The target was a helix-turn-helix transcriptional regulator from Fusobacterium.

Target sequence: MKGDLSKFLAIKRIENNENLFDMARKLDISIAYLSSIENGKREIPRDFFEKIKKNYNLNLSEEEKLKKIISYTKKIVIDMKELSEDRKDISLRYARKIQSLSEEKLRKLREILWEEENDDDFE

Starting minibinder sequence: SMSKKESLVAMAKIITETLADAGVPPAFSKQEMKKHRKEFMASEPGRELGLSREEARQFMKFVLKFLRDKGLTLEVMADEEVLELVYEKFEAQ

All structures and effects on binding described here were predicted by computer, and none was measured.

## Design 1: V76E and V82T

Two binder valines were made polar: Val76 in helix 5, which rested on target Ser6 and Lys7, and Val82 in helix 6, which lay against target Lys7 and Ile11. The modelled interaction got weaker, so the starting design remained the incumbent, the best so far. The variant could not be placed reliably on the target. Losing nonpolar cover around Lys7 and Ile11 was a plausible cause, though neither mutation was tested alone.

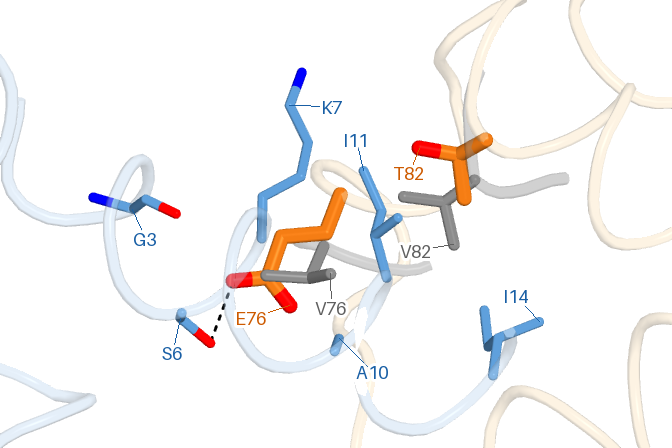
V76E and V82T near target Ser6, Lys7 and Ile11, with old side chains in gray, new ones in orange and target residues in blue. Here and below, any dashes link polar atoms that lie close in one sampled model; a bond that most other predictions lack is treated as absent in the text.

## Design 2: F66W and V82F

Both mutations added bulk. Binder Phe66 in helix 4 had touched target Ile14, while Val82 had sat against target Lys7 and Ile11. This design was expected to be a weaker binder than the incumbent, and its docking was uncertain. Larger rings offer more hydrophobic surface only where there is room, and one or both may have held the helices apart.

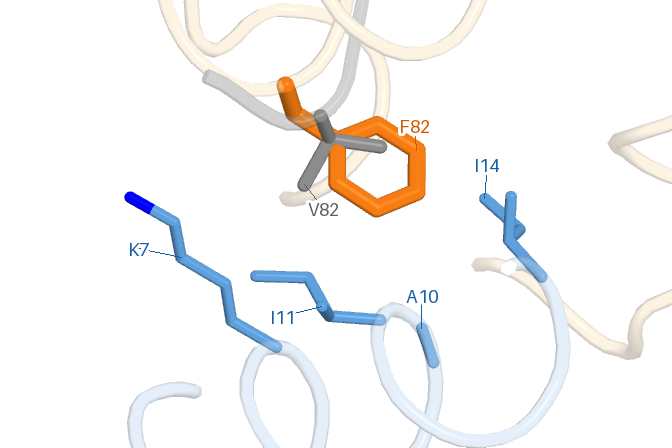
V82F beside target Lys7, Ala10, Ile11 and Ile14.

## Design 3: K70Y and K89Y

Tyrosine replaced two binder lysines. Lys70 in helix 4 had made a backbone hydrogen bond to target Arg13 and leaned on Glu18; Lys89 in helix 6 had covered target Ile14 and hydrogen-bonded to Asn17. The pair weakened the modelled interaction and was dropped. No dependable binding geometry emerged. Two flexible, positive side chains had become stiff, neutral rings, but this design alone could not show which change mattered.

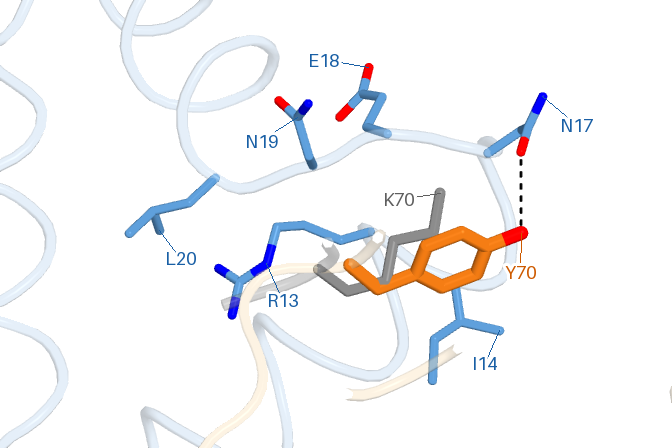
K70Y among target Arg13, Ile14, Asn17 and Glu18.

## Design 4: F66M, G71R and L72W

Along with binder Phe66, which touched target Ile14, two residues changed in the loop after helix 4. Gly71 had bonded through its backbone to target Arg13, and Leu72 had rested on target Ala10. A weaker binder was predicted, and the incumbent stayed. The model settled on no trustworthy arrangement. Glycine permits backbone angles that arginine disfavors, and tryptophan needs more room than leucine, so a distorted loop was one possibility.

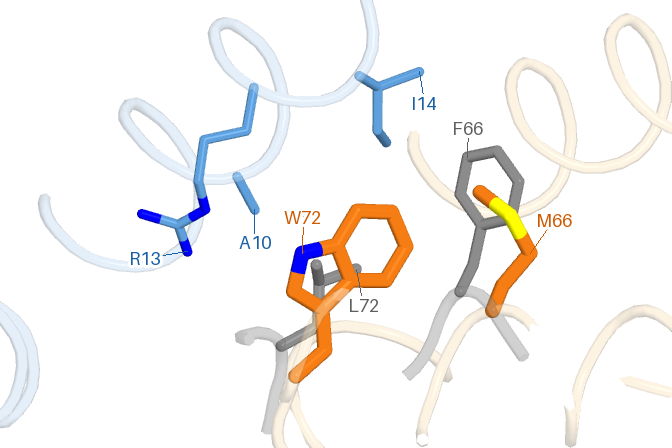
L72W and F66M near target Ala10, Arg13 and Ile14.

## Design 5: E81L and V86A

In binder helix 6, Glu81 had formed a salt bridge with target Lys7 and lain against Lys7 and Ile11, whereas Val86 only grazed target Ile14. With leucine and alanine in their places, the modelled interaction became weaker than the incumbent's. The new contacts were too uncertain to read. Leucine cannot form a salt bridge, which suggested one cost, although trimming Val86 might also have loosened the binder's own packing.

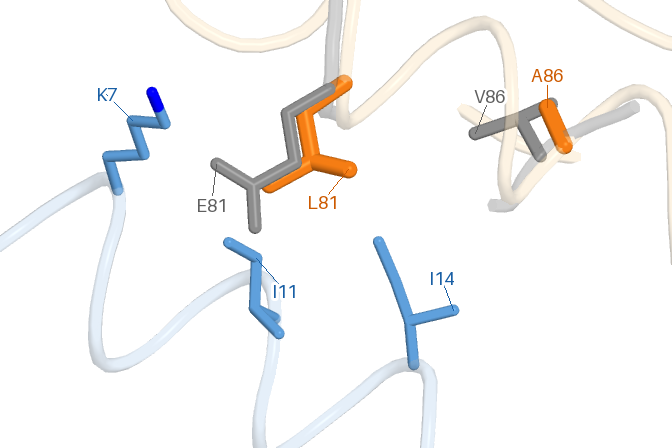
E81L and V86A alongside target Lys7, Ile11 and Ile14.

## Design 6: L72K and K89L

A leucine and a lysine traded places in the binder. Leu72 had covered target Ala10, and Lys89 had reached target Ile14 and Asn17. The result was expected to bind more weakly and was set aside, with no convincing placement on the target. The swap probably put charge against a nonpolar patch, and it removed the amine that had bonded to Asn17. Either could have hurt.

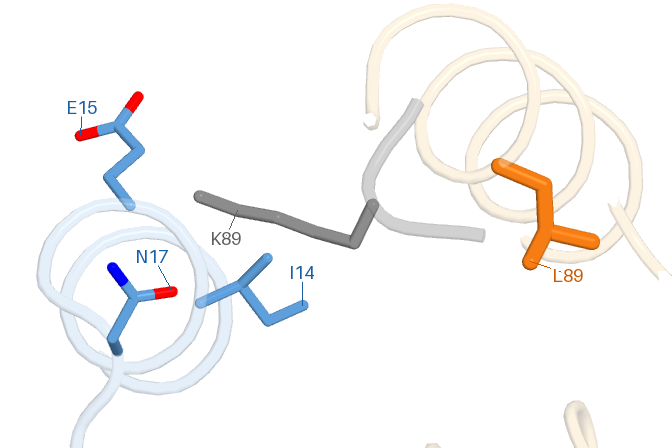
K89L, with the variant laid onto the earlier design's pose, near target Ile14, Glu15 and Asn17.

## Design 7: K70Y

Binder Lys70, with its backbone bond to target Arg13 and its contact with Glu18, was now mutated alone. The modelled interaction was essentially unchanged, and the mutation was not kept. Tyr70 preserved both contacts, reasonably so for a bond that does not use the side chain, and binder Lys89 gained a hydrogen bond to the backbone of target Ile14. This pointed to K89Y, alone or in combination, as the liability in design 3.

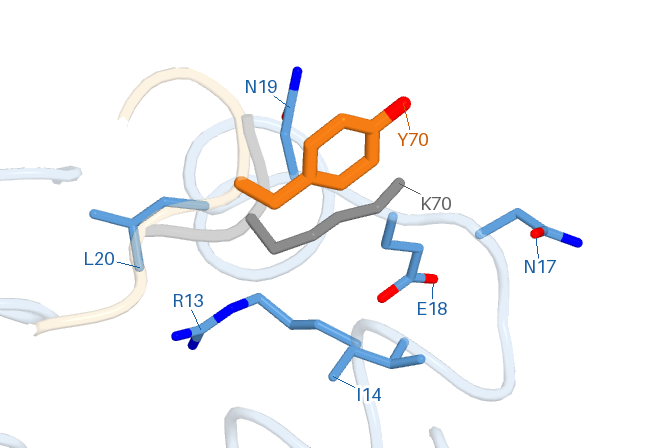
K70Y beside target Arg13, Ile14, Asn17 and Glu18.

## Design 8: E17Q

Binder Glu17, in helix 1, had no lasting contact with the target and was replaced by its neutral amide counterpart. Predicted binding stayed about level, leaving the incumbent in place. Gln17 did not engage the target either, so this charge appeared to matter little.

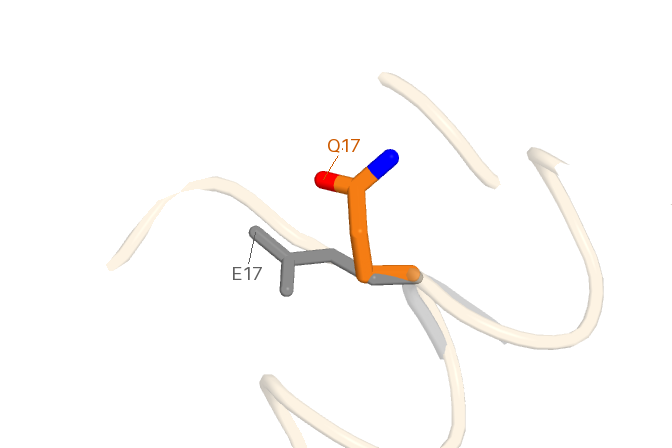
E17Q, with no target residue near enough to be drawn.

## Design 9: V76H

Histidine replaced binder Val76, which had rested on target Ser6 and Lys7. The design was expected to bind about as well as the incumbent and was not adopted. His76 hydrogen-bonded to target Ser6 and touched Ala10. Elsewhere, binder Leu72 reached target Ile14, binder Leu85 reached target Glu15, and binder Lys89 exchanged its bond to target Asn17 for one to the Glu15 backbone. The added contacts brought no evident net benefit.

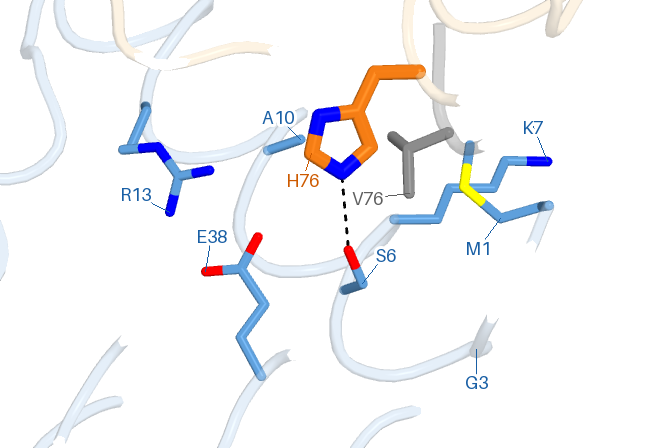
V76H near target Ser6, Lys7 and Ala10.

## Design 10: F66N, K70Y and V76H

The mutations from designs 7 and 9 were combined with F66N. In the incumbent, Phe66 touched target Ile14, Lys70 met target Arg13 and Glu18, and Val76 lay on target Ser6 and Lys7. The modelled interaction got stronger, and this design became the incumbent.

Asn66 hardly reached target Ile14, but Tyr70 now spread across target Arg13, Ile14, Asn17 and Glu18, keeping its backbone bond and adding a hydrogen bond to Asn17. His76 again engaged target Ser6 and Ala10. Binder Leu72 and Leu85 gained contacts with target Ile14 and Glu15, respectively, and binder Lys89 bonded to the Ile14 backbone. Removing the phenyl ring may have let the tyrosine settle onto the target, but F66N was not tested alone, so the gain belonged to the combination.

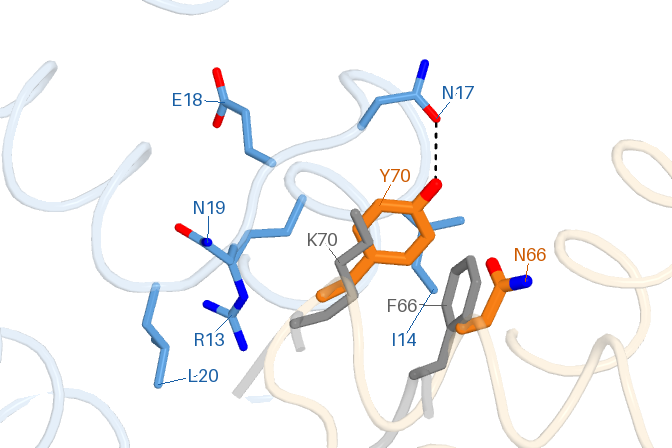
K70Y and F66N beside target Arg13, Ile14, Asn17 and Glu18.

## Design 11: Y70D and E81R

Aspartate replaced binder Tyr70, which covered target Arg13, Ile14, Asn17 and Glu18. Arginine replaced binder Glu81, which in this incumbent formed salt bridges with target Lys7 and Lys65. A much weaker binder was expected, and the design was discarded. No reliable complex was found. Losing the ring's broad surface and pointing a positive charge at two lysines were both likely penalties.

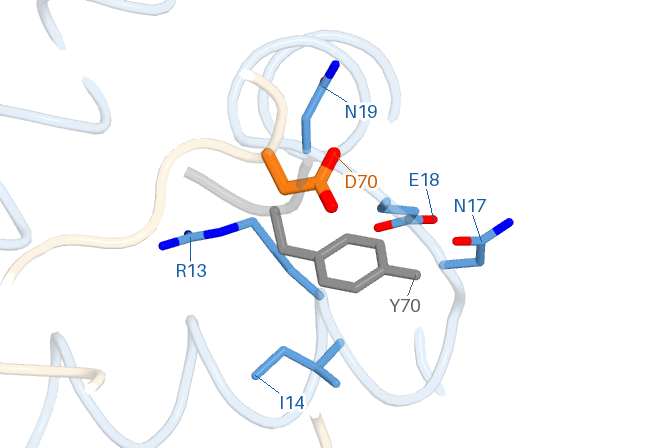
Y70D near target Arg13, Ile14, Asn17 and Glu18.

## Design 12: N66T and D69Q

These helix 4 positions lay at the rim of the interface, where binder Asn66 skimmed target Ile14 and binder Asp69 skimmed target Glu18 and Asn19. Together the mutations strengthened the modelled interaction, and both were carried forward. Thr66 made no persistent contact, while Gln69 hydrogen-bonded to target Asn17 and binder Lys89 lost its bond to that residue. Glutamine's longer reach, or removal of a negative charge near target Glu18, may have helped, though N66T could also have contributed.

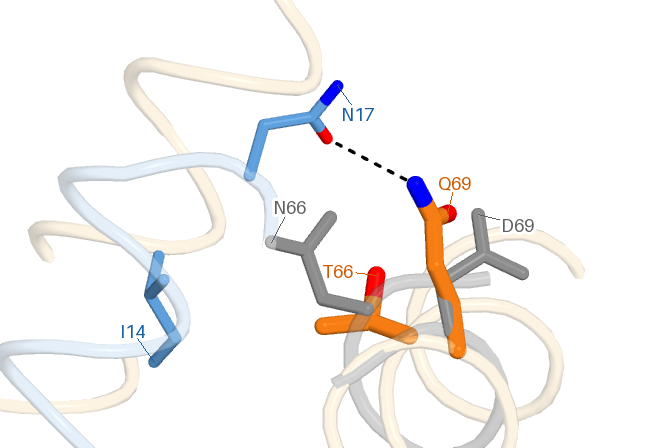
D69Q and N66T with target Ile14 and Asn17.

## Design 13: E75R, E81R and L85V

Two binder glutamates had their charge reversed, and a leucine was shortened. Glu75 in helix 5 had only brushed target Lys2, Glu81 had paired with target Lys7, and Leu85 in helix 6 had lain on target Ile11 and Glu15. The modelled interaction became far weaker than the incumbent's, with no credible docking. Repulsion from the lysines was a reasonable suspect, as was valine's shorter reach toward Ile11.

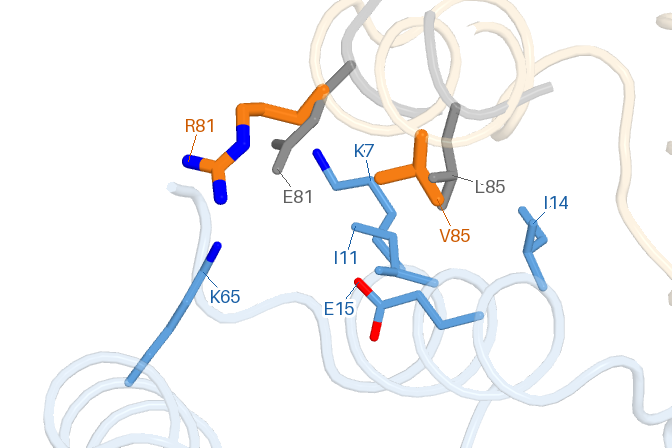
L85V and E81R near target Lys7, Ile11, Glu15 and Lys65.

## Design 14: Q69T, G71R and T73V

These mutations spanned the end of binder helix 4 and the following loop. Gln69 had bonded to target Asn17, the Gly71 backbone had bonded to target Arg13, and Thr73 had made glancing contact with target Lys2. The design was predicted to be a far weaker binder and was rejected. Its position on the target was unresolved. Threonine may have been too short to reach Asn17, and arginine may have strained the loop or repelled Arg13.

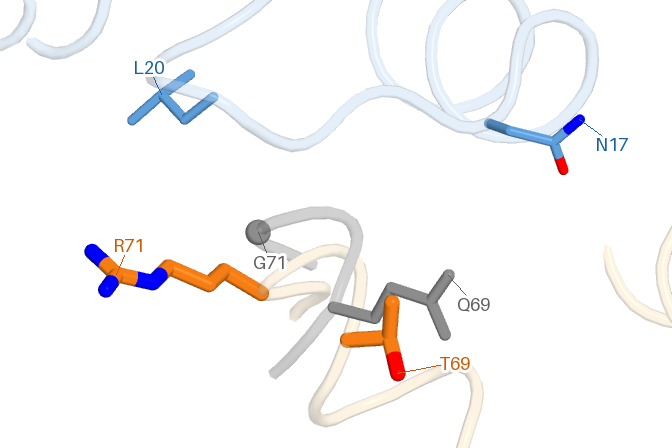
Q69T and G71R with target Asn17 and Leu20.

## Design 15: E75P, E81K and L85N

The binder positions from design 13 changed again: Glu75 near target Lys2, Glu81 on target Lys7 and Ile11, and Leu85 on target Ile11 and Glu15. The modelled interaction weakened sharply, so the incumbent stood. Without a dependable structure, only chemistry suggested reasons. Proline can disturb a helix, lysine would face the like-charged Lys7, and asparagine is a poor partner for Ile11.

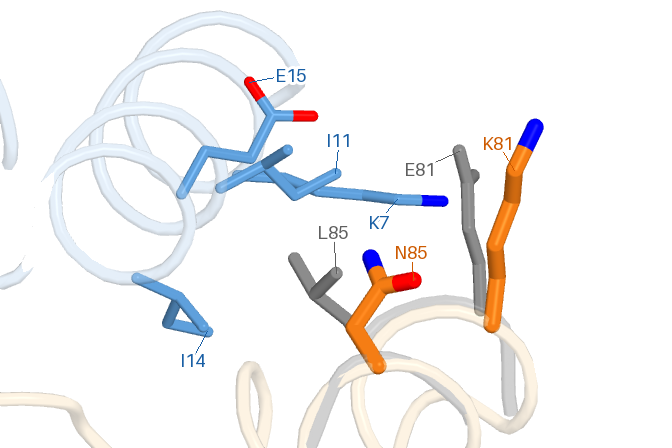
E81K and L85N, with the variant laid onto the earlier design's pose, near target Lys7, Ile11, Ile14 and Glu15.

## Design 16: L72N and H76L

Binder Leu72, which covered target Ala10 and Ile14, became polar. Binder His76, which hydrogen-bonded to both the side chain and backbone of target Ser6 and touched Ala10, became nonpolar. This was expected to be a much weaker binder and was not retained.

Asn72 made only marginal contacts, and Leu76 lay on target Ser6 and Lys7 without hydrogen bonds. Binder Gly71 also lost its bond to target Arg13. New contacts from binder Thr66 to target Ile14 and from binder Lys89 to target Asn17 did not compensate. The two replaced side chains had probably helped hold the loop against the target helix.

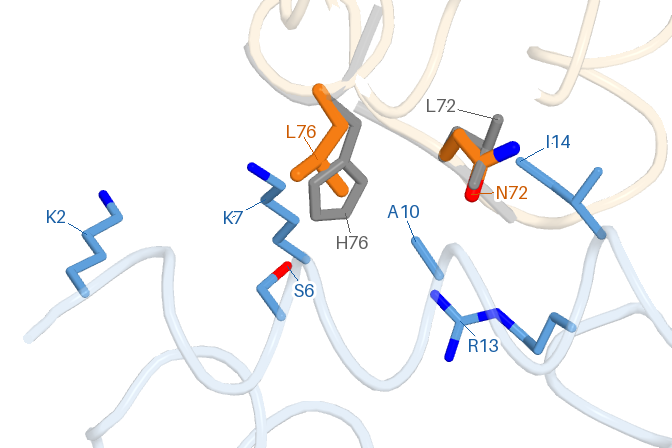
H76L and L72N near target Ser6, Lys7, Ala10, Arg13 and Ile14.

## Design 17: Y70N, L72Y and T73Y

The binder lost one tyrosine and gained two in the loop. Tyr70 had covered target Arg13, Ile14, Asn17 and Glu18, Leu72 had sat on target Ala10 and Ile14, and Thr73 had just reached target Lys2. The modelled interaction got weaker, and the incumbent was kept.

Asn70 touched target Ala10 and bonded to Arg13, Tyr72 found no stable partner, and Tyr73 bonded to target Asn39. Binder Gln69 moved to target Asn19 and Leu20, and binder Thr66 met target Ile14. Meanwhile, binder Gly71, Glu81 and Lys89 lost interactions with target Arg13, Ile11 and Ile14, respectively. The binder seemed to have shifted, trading central contacts for less useful peripheral ones.

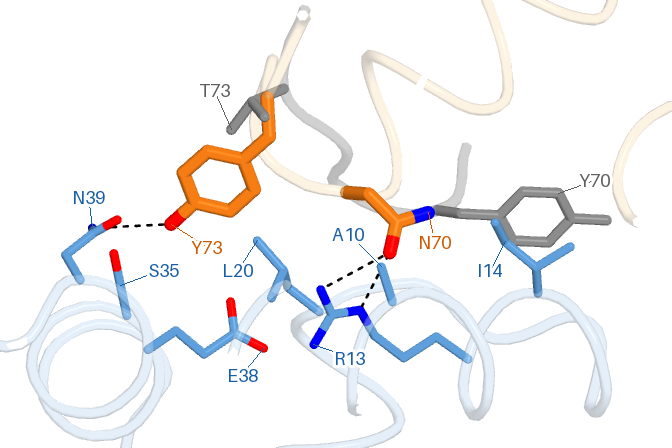
Y70N and T73Y among target Ala10, Arg13, Ile14, Leu20 and Asn39.

## Design 18: M77L

Leucine replaced binder Met77, a helix 5 residue next to His76 with no regular target contact. A stronger binder was predicted, making this the new incumbent. Leu77 also stayed off the target, while the hydrogen bond from binder Tyr70 to target Asn17 gave way to one from binder Lys89. These contacts did not explain the gain. Leucine may have steadied the binder's own packing.

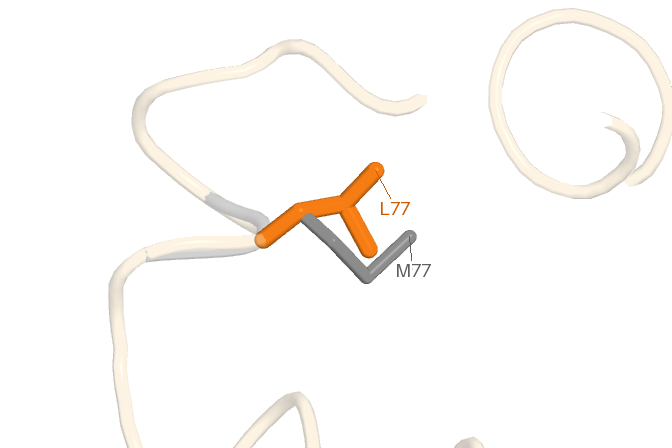
M77L, with no target residue close enough to appear.

## Design 19: Q31E, R37F and K65R

Binder Gln31 and Arg37 in helix 2 and binder Lys65 in helix 4 all lacked sustained contact with the target. Mutating them left the modelled interaction about the same, and the incumbent was unchanged. None of the new side chains engaged the target, consistent with their lying outside the interface.

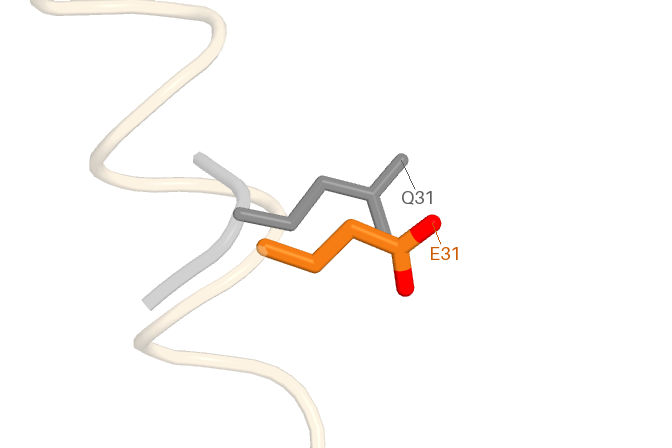
Q31E, with no target residue within drawing range.

## What the predictions favored

The best overall was design 18, which carried F66T, D69Q, K70Y, V76H and M77L. It had a confidently modelled interface and was expected to be a much stronger binder than the starting design.

Final sequence: SMSKKESLVAMAKIITETLADAGVPPAFSKQEMKKHRKEFMASEPGRELGLSREEARQFMKFVLKTLRQYGLTLEHLADEEVLELVYEKFEAQ

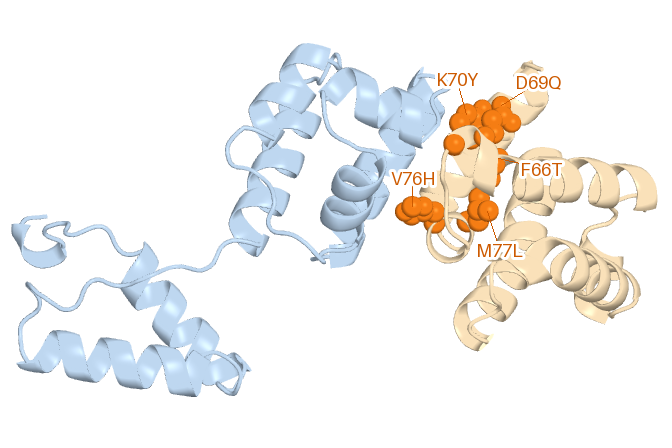
The whole final complex, with the target in pale blue, the binder in pale orange and side chains that differ from the start as orange spheres.

The predictions favored covering the target's nonpolar strip of Ala10, Ile11 and Ile14, with polar partners around it. Leucines at binder positions 72 and 85 supplied much of that cover, with a compact valine at 82 against target Lys7. Tyrosine at 70 lay over target Ile14 and Asn17, and histidine at 76 hydrogen-bonded to target Ser6. Neither helped alone, and the gain came when they were combined with a smaller residue at 66.

Around the strip, the models favored acidic binder Asp79 and Glu81 facing target Lys7, backbone bonds from binder Tyr70 and Gly71 to target Arg13, and a flexible Lys89 reaching target Ile14, Glu15 and Asn17. They also preferred binder Gln69 together with Thr66, and Leu77 away from direct contact.

The predictions went against designs with positive charge at binder position 81, shorter side chains at 85, arginine at 71, polar or bulky replacements at 72 and 82, aspartate or asparagine at 70, or loss of the lysine at 89. Each of those changes came with other mutations, so the individual warnings remained inferences.